# Design review: a minibinder for an Actinomycetota transcriptional repressor

The target is a transcriptional repressor from Actinomycetota, possibly a single domain of it.

Target sequence: MSRSNPRVLNTLERAGGFASAQEIYRLMQREGESIGLTTVYRSLQSLASEKIVDILRRDDGEAIFRLCGGAHHHHLVCKGCGDTVEIEGGEVEKWAKVIAEEYGFRDVGHTAEIFGLCEKC

Starting binder: ASSEEAELEAKFQVLLDMYTEILARKVRTGSDSEESEIYKIILDRLLEMLEALEQEIDERRAE

This is the structural model for those sequences.
Amino acid sequence: MSRSNPRVLNTLERAGGFASAQEIYRLMQREGESIGLTTVYRSLQSLASEKIVDILRRDDGEAIFRLCGGAHHHHLVCKGCGDTVEIEGGEVEKWAKVIAEEYGFRDVGHTAEIFGLCEKC
Amino acid sequence: ASSEEAELEAKFQVLLDMYTEILARKVRTGSDSEESEIYKIILDRLLEMLEALEQEIDERRAE
């Protein structure tokens, strides 16, 4: 891990744990850090490889980096109004692990969304 | 900015777009796959190219 990784990680944490590489870069420059944009990307690549951060894509194609809390997140989504609740998926995670082992898969991940109608709908 | 600087910045953005797409794909495929190792090789090369372009842009801005 390069010496830039802790500084980039700390900046992402201060940004709320969810930021683009360019936002991280701008924040570091405002704080007087002498760091190049490609160094920020290199650090984020290393952090993602270590599964310390997740990578998401925004609709405009920009990569967004999110701190991984070590837990998988699942969503409960209202089909009527779109309200979304983040939930823990303990039983779904157990089932996913069993299925992965049954088929000999390693290093597995998953996402899960549950659709229904909220109380207001 | 000069025409040459603008051209370098455009190349940088194209390669950066490619880099971010490949990075997202690597993370989704997992760390132990043959596909993931190929993505790592590609990402390392793209980052080297991006670093070289960044340095060239910085040098032209300092002139």

Nothing here is measured: every structure and every effect on binding is a model's prediction.

Trial 1. Mutating binder Thr20 to Asn and Leu50 to His gives a large loss in predicted affinity. In the starting design, Thr20 on helix 1 only grazes target Tyr41, Gly61 and Ala63, and Leu50 on helix 2 grazes target Thr38. The variant cannot be placed reliably on the target, and such light contacts do not explain why. The starting design remains the incumbent.

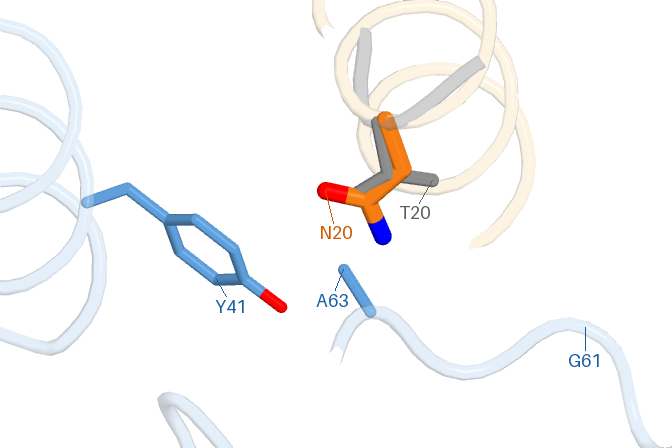
Binder Thr20 to Asn near target Tyr41, Gly61 and Ala63, with the variant laid onto the earlier pose and the old side chain gray, the new one orange and target residues blue. These views use one predicted model apiece and draw its polar contacts as dashes; the text counts only contacts that most of the models share.

Trial 2. With Tyr19 to His and Ala24 to Ile in place, both on helix 1, predicted binding is far stronger than for the incumbent. His19 keeps the tyrosine's hydrogen bond to target Gln45 but gives up its packing on Tyr41 and Gln45. Ala24 has no lasting contact, whereas Ile24 reaches target Ile55 and Arg57, plausibly covering a greasy patch of strand that a methyl group leaves open. Elsewhere, binder Leu23, Lys26 and Leu43 gain contacts with target Ala48, Ser49 and Gln45, respectively, while binder Phe12 and Glu54 stop packing on Thr38. Neither mutation can be credited alone, and both are carried forward.

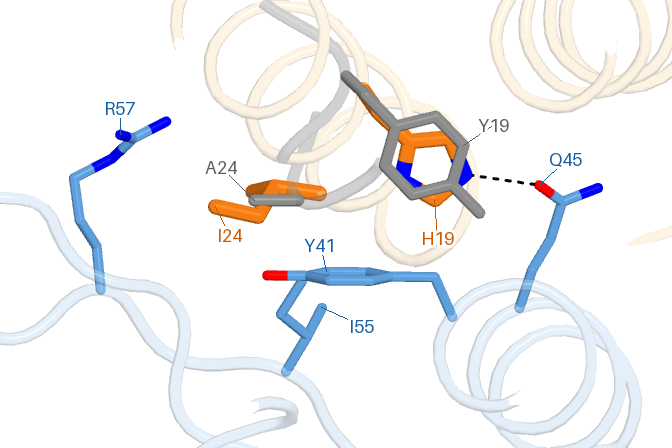
Binder Tyr19 to His and Ala24 to Ile, with target Tyr41, Gln45, Ile55 and Arg57.

Trial 3. As far as predicted binding goes, Leu47 to Trp is highly detrimental. Leu47, on helix 2, rests against target Tyr41 and Arg42, and with tryptophan there no dependable pose emerges. The indole is probably too bulky for the gap between the binder and this target helix. The incumbent stays.

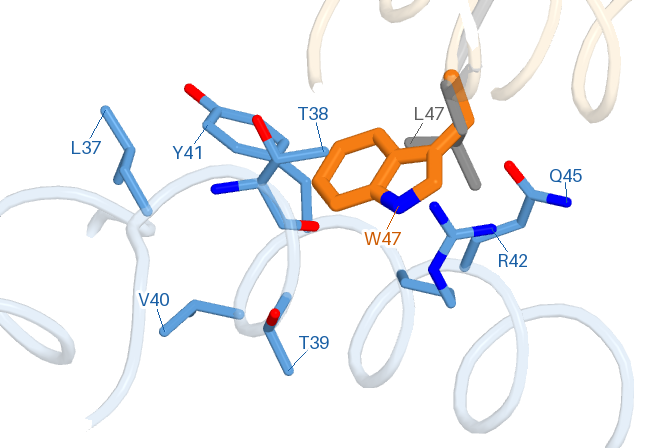
Binder Leu47 to Trp, laid onto the earlier pose, beside target Leu37 through Arg42 and Gln45.

Trial 4. Gly30 to Glu with Leu50 to Met yields a gain in predicted affinity. Gly30, in the binder's loop, brushes target Lys51, and Glu30 holds no steady contact despite its complementary charge. Met50 trades the leucine's light touch on target Thr38 for packing on Tyr41, an aromatic partner that suits a flexible, sulfur-bearing chain. That is the visible change, but the paired mutations leave the cause open. Both join the incumbent.

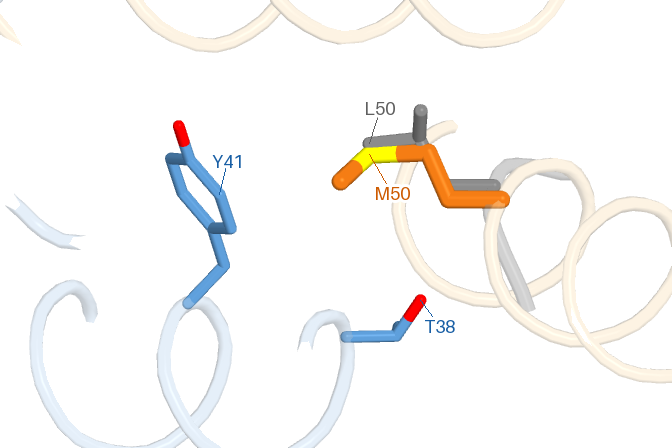
Binder Leu50 to Met, with target Thr38 and Tyr41.

Trial 5. With Glu51 to Ile on helix 2, the binder is expected to hold the target much more weakly. Isoleucine still packs on target Thr38 but cannot form the glutamate's salt bridge to Arg42. Nearby, binder Glu54 loses its packing on target Leu37 and its hydrogen bond to the Thr38 backbone. The charge pair appears to steady this end of the interface, and Glu51 is retained.

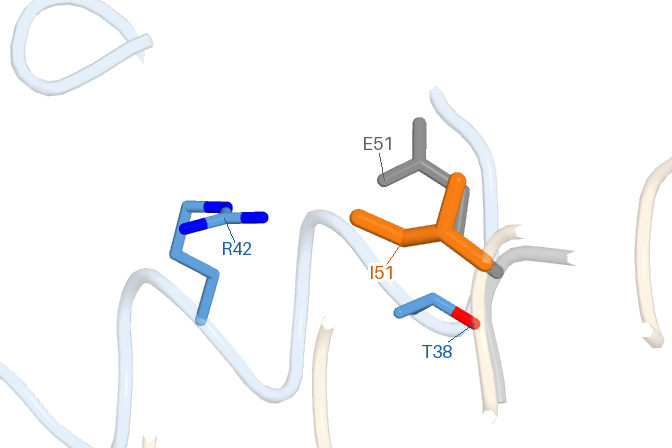
Binder Glu51 to Ile, with target Thr38 and Arg42.

Trial 6. Leu23 to Gln is severely detrimental to predicted binding. Leu23, on helix 1, nestles among target Gln45, Ala48, Ile55 and Phe65, where helix meets strands. The glutamine variant has no reliable pose, likely because an amide is costly to bury in this largely hydrophobic pocket. The incumbent is unchanged.

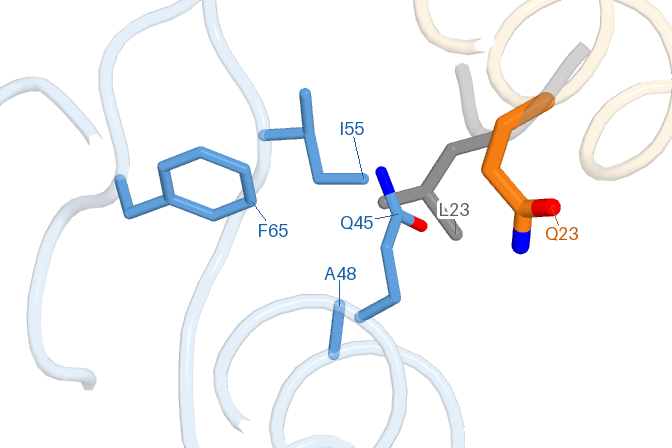
Binder Leu23 to Gln, with target Gln45, Ala48, Ile55 and Phe65.

Trial 7. Mutating Thr20 to Glu raises predicted affinity. In the incumbent, Thr20 packs only on target Ala63. The longer glutamate keeps that contact, lies against Tyr41 and hydrogen-bonds to it, which suggests that both reach and an accepting group help here. Binder His19 also gains packing on target Tyr41 and Gln45, and the Met50 backbone gains a hydrogen bond to target Thr38. In exchange, binder Lys26 lets go of target Ser49, and Val27 of target Ala48 and Lys51. Glu20 is carried forward.

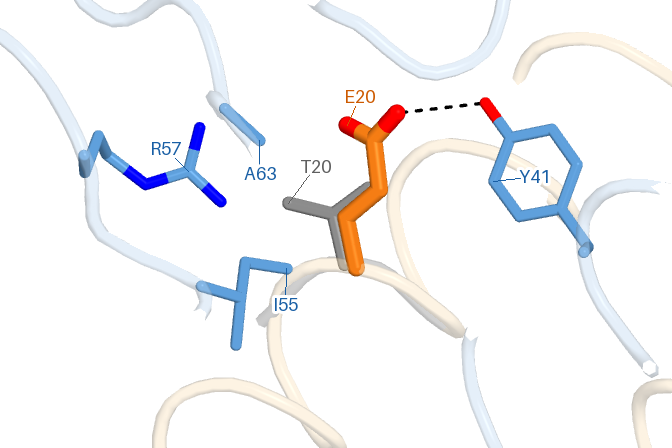
Binder Thr20 to Glu, with the old binder laid onto the new pose, among target Tyr41, Ile55, Arg57 and Ala63.

Trial 8. With Gln13 to Arg and Ser31 to Gly, modelled binding is about the same as for the incumbent. Position 13, on helix 1, only skims target Gln22 with either side chain. Gly31 drops the loop serine's hydrogen bond to target Lys51, so that bond seems dispensable. Neither mutation is kept.

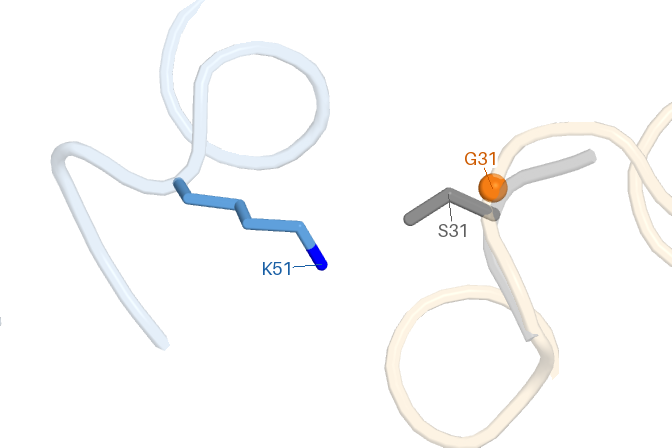
Binder Ser31 to Gly, with target Lys51.

Trial 9. For predicted binding, Glu20 to Lys with Ser31 to Asp is strongly detrimental. Lys20 still packs on target Tyr41 and Ala63 but exchanges the Tyr41 hydrogen bond for a salt bridge to Glu62. Asp31 turns the hydrogen bond with target Lys51 into a salt bridge. Meanwhile, binder Leu23 loses contact with target Ala48, and Glu54 with target Leu37. The new charge pairs apparently do not make up for these losses, though neither mutation is isolated. The incumbent stands.

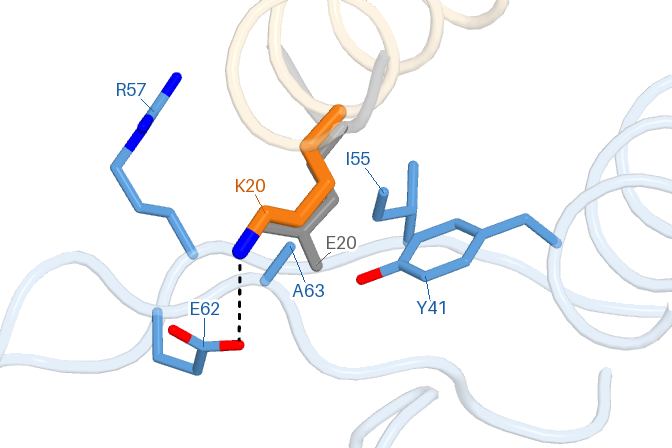
Binder Glu20 to Lys, with target Tyr41, Ile55, Arg57, Glu62 and Ala63.

Trial 10. Glu20 to Leu with Glu54 to Gln brings a steep loss in predicted affinity. The variant's placement is too uncertain to read contacts from, but leucine cannot hydrogen-bond to target Tyr41. Glu54, on helix 2, packs on target Gly36 and Leu37 and hydrogen-bonds to the Leu37 and Thr38 backbone and to the Thr38 side chain. A carboxylate suits the exposed amides at the start of a helix, and neutral glutamine may cap them less well. Either mutation could be responsible, and both are dropped.

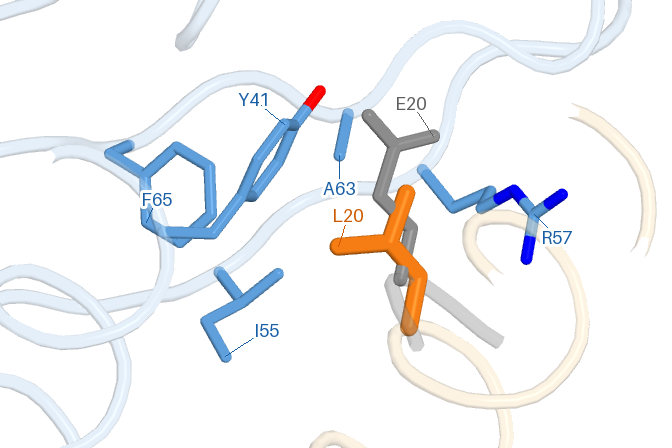
Binder Glu20 to Leu, with target Tyr41, Ile55, Arg57, Ala63 and Phe65.

Trial 11. With Leu16 to Gln and Glu20 to Pro, predicted binding is weaker than for the incumbent. Gln16 keeps the leucine's packing on target Tyr41 and adds a hydrogen bond to it. Pro20 still packs on Tyr41 and Ala63 but loses the glutamate's hydrogen bond. Proline may also strain helix 1, although the cost cannot be assigned to one mutation. Neither is adopted.

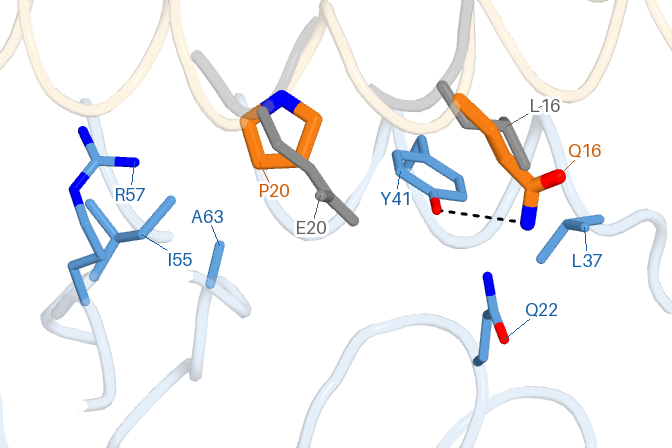
Binder Leu16 to Gln and Glu20 to Pro, with target Gln22, Leu37, Tyr41, Ile55, Arg57 and Ala63.

Trial 12. As far as predicted binding goes, Lys40 to Gln is neutral. The lysine, on helix 2, just reaches target Gln45, and glutamine lightly touches Gln45 and Ser49. The charge seems to matter little at this edge of the interface, and the incumbent stays.

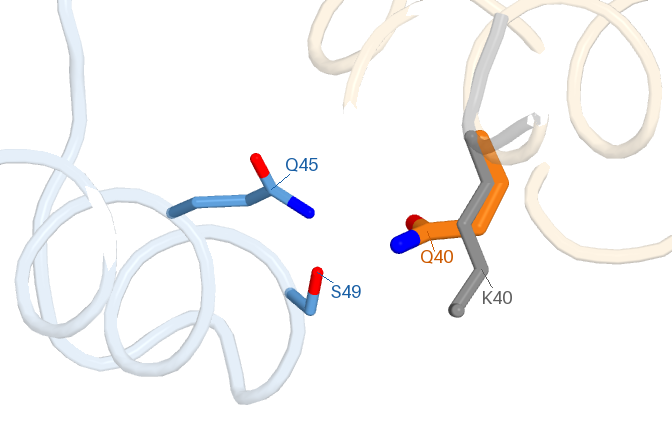
Binder Lys40 to Gln, with target Gln45 and Ser49.

Trial 13. Arg28 to Lys with Met50 to Gly leaves predicted affinity roughly level. Position 28, on helix 1, has no lasting target contact either way. Gly50 keeps the backbone hydrogen bond to target Thr38 but loses the methionine's packing on Thr38 and Tyr41. Binder Gln13 gains a hydrogen bond to target Gln22, and Leu47 gains packing on Thr38, which may compensate. The methionine therefore looks nonessential, a caution against crediting it for trial 4. The incumbent is retained.

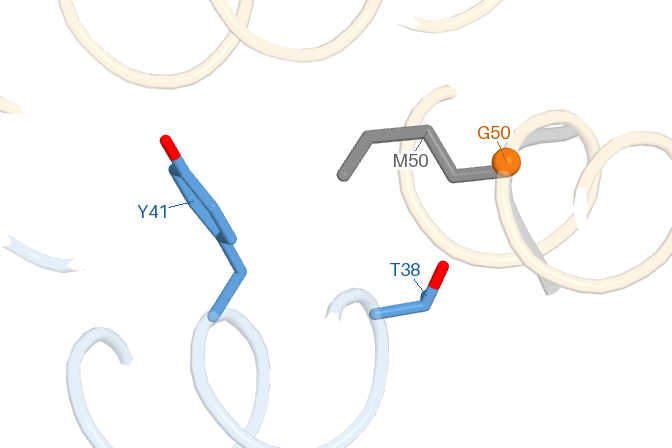
Binder Met50 to Gly, with target Thr38 and Tyr41.

Trial 14. With Ile24 to Met and Glu54 to Asp, the binder is predicted to bind more weakly. Met24 keeps contact with target Ile55 and Arg57 and adds Leu56, while binder Arg28 gains a salt bridge to the target's Asp54 and a hydrogen bond to its Ile55 backbone. The binder's new Asp54 still hydrogen-bonds to target Thr38, but loses the backbone bonds to Leu37 and Thr38 and the packing on Gly36 and Leu37. Binder Met50 also loses its bond to Thr38. Aspartate is probably too short to cap the target helix, though it is not tested alone. Both mutations are set aside.

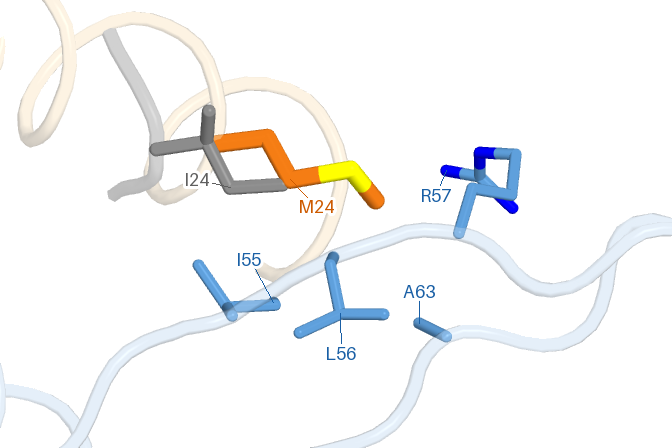
Binder Ile24 to Met, with target Ile55, Leu56, Arg57 and Ala63.

Trial 15. Arg28 to Gln with Glu51 to Asp is about neutral for predicted binding. Gln28, like the arginine, makes no steady contact. Asp51 preserves the salt bridge to target Arg42 and also packs on Thr38. Read alongside trial 5, this suggests that charge matters more than length at position 51. The incumbent is unchanged.

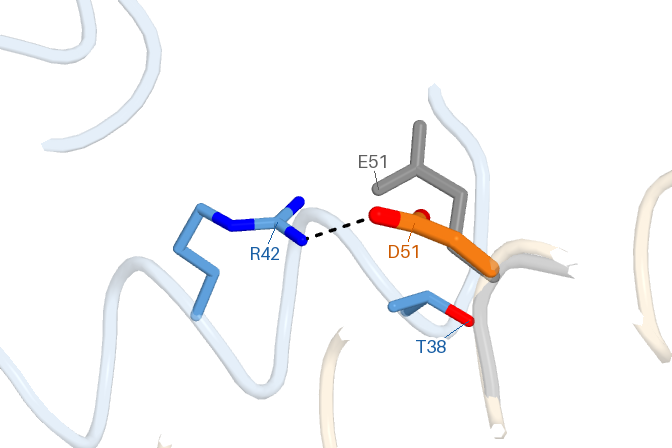
Binder Glu51 to Asp, with target Thr38 and Arg42.

Trial 16. Mutating Leu23 to Tyr and Arg28 to Lys causes a large loss in predicted affinity. The variant finds no trustworthy pose. Arg28 has no steady contact to lose, and lysine is tolerated there in trial 13, so Tyr23 is the likelier cause. Its ring and hydroxyl probably fit poorly in the leucine's pocket among target Gln45, Ala48, Ile55 and Phe65. Neither mutation is kept.

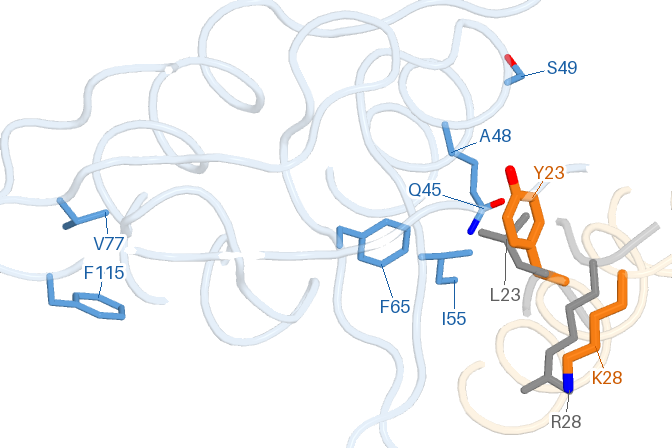
Binder Leu23 to Tyr and Arg28 to Lys, with target Gln45, Ala48, Ser49, Ile55, Phe65, Val77 and Phe115.

The best design overall comes from trial 7 and carries Tyr19 to His, Thr20 to Glu, Ala24 to Ile, Gly30 to Glu and Leu50 to Met. It is predicted to bind far better than the starting design, with a confidently modelled interface.

Final binder: ASSEEAELEAKFQVLLDMHEEILIRKVRTESDSEESEIYKIILDRLLEMMEALEQEIDERRAE

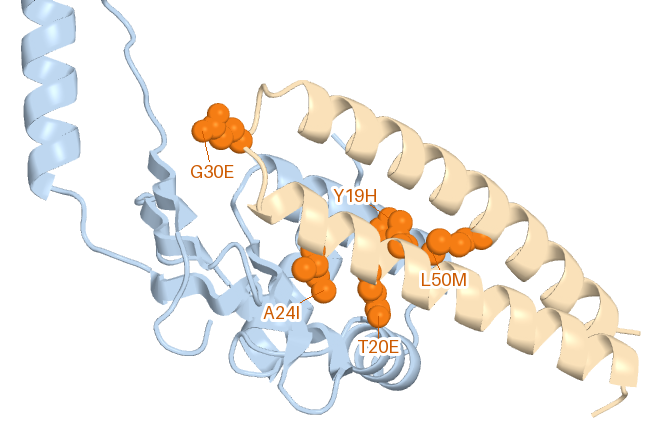
The whole final complex, with the target pale blue, the binder pale orange and the side chains that differ from the start as orange spheres.

Against this target, the predictions favor aliphatic packing supported by well-placed acids. On binder helix 1, they favor leucine at 23 in the pocket by target Ile55 and Phe65, and glutamate at 20 hydrogen-bonding to target Tyr41. His19 at target Gln45 and Ile24 on target Ile55 and Arg57 are supported as a pair. On helix 2, they favor leucine at 47 against target Tyr41 and Arg42, either acid at 51 facing Arg42 and, less certainly, glutamate at 54 capping the helix at target Leu37 and Thr38. Binder positions 13, 28 and 40 tolerate the polar substitutions tried, and 31 and 50 tolerate glycine. The predictions argue against polar or aromatic replacements at 23, a bulky ring at 47, removing the charge at 51, and trading the hydrogen bonds of Glu20 or Glu54 for salt bridges elsewhere.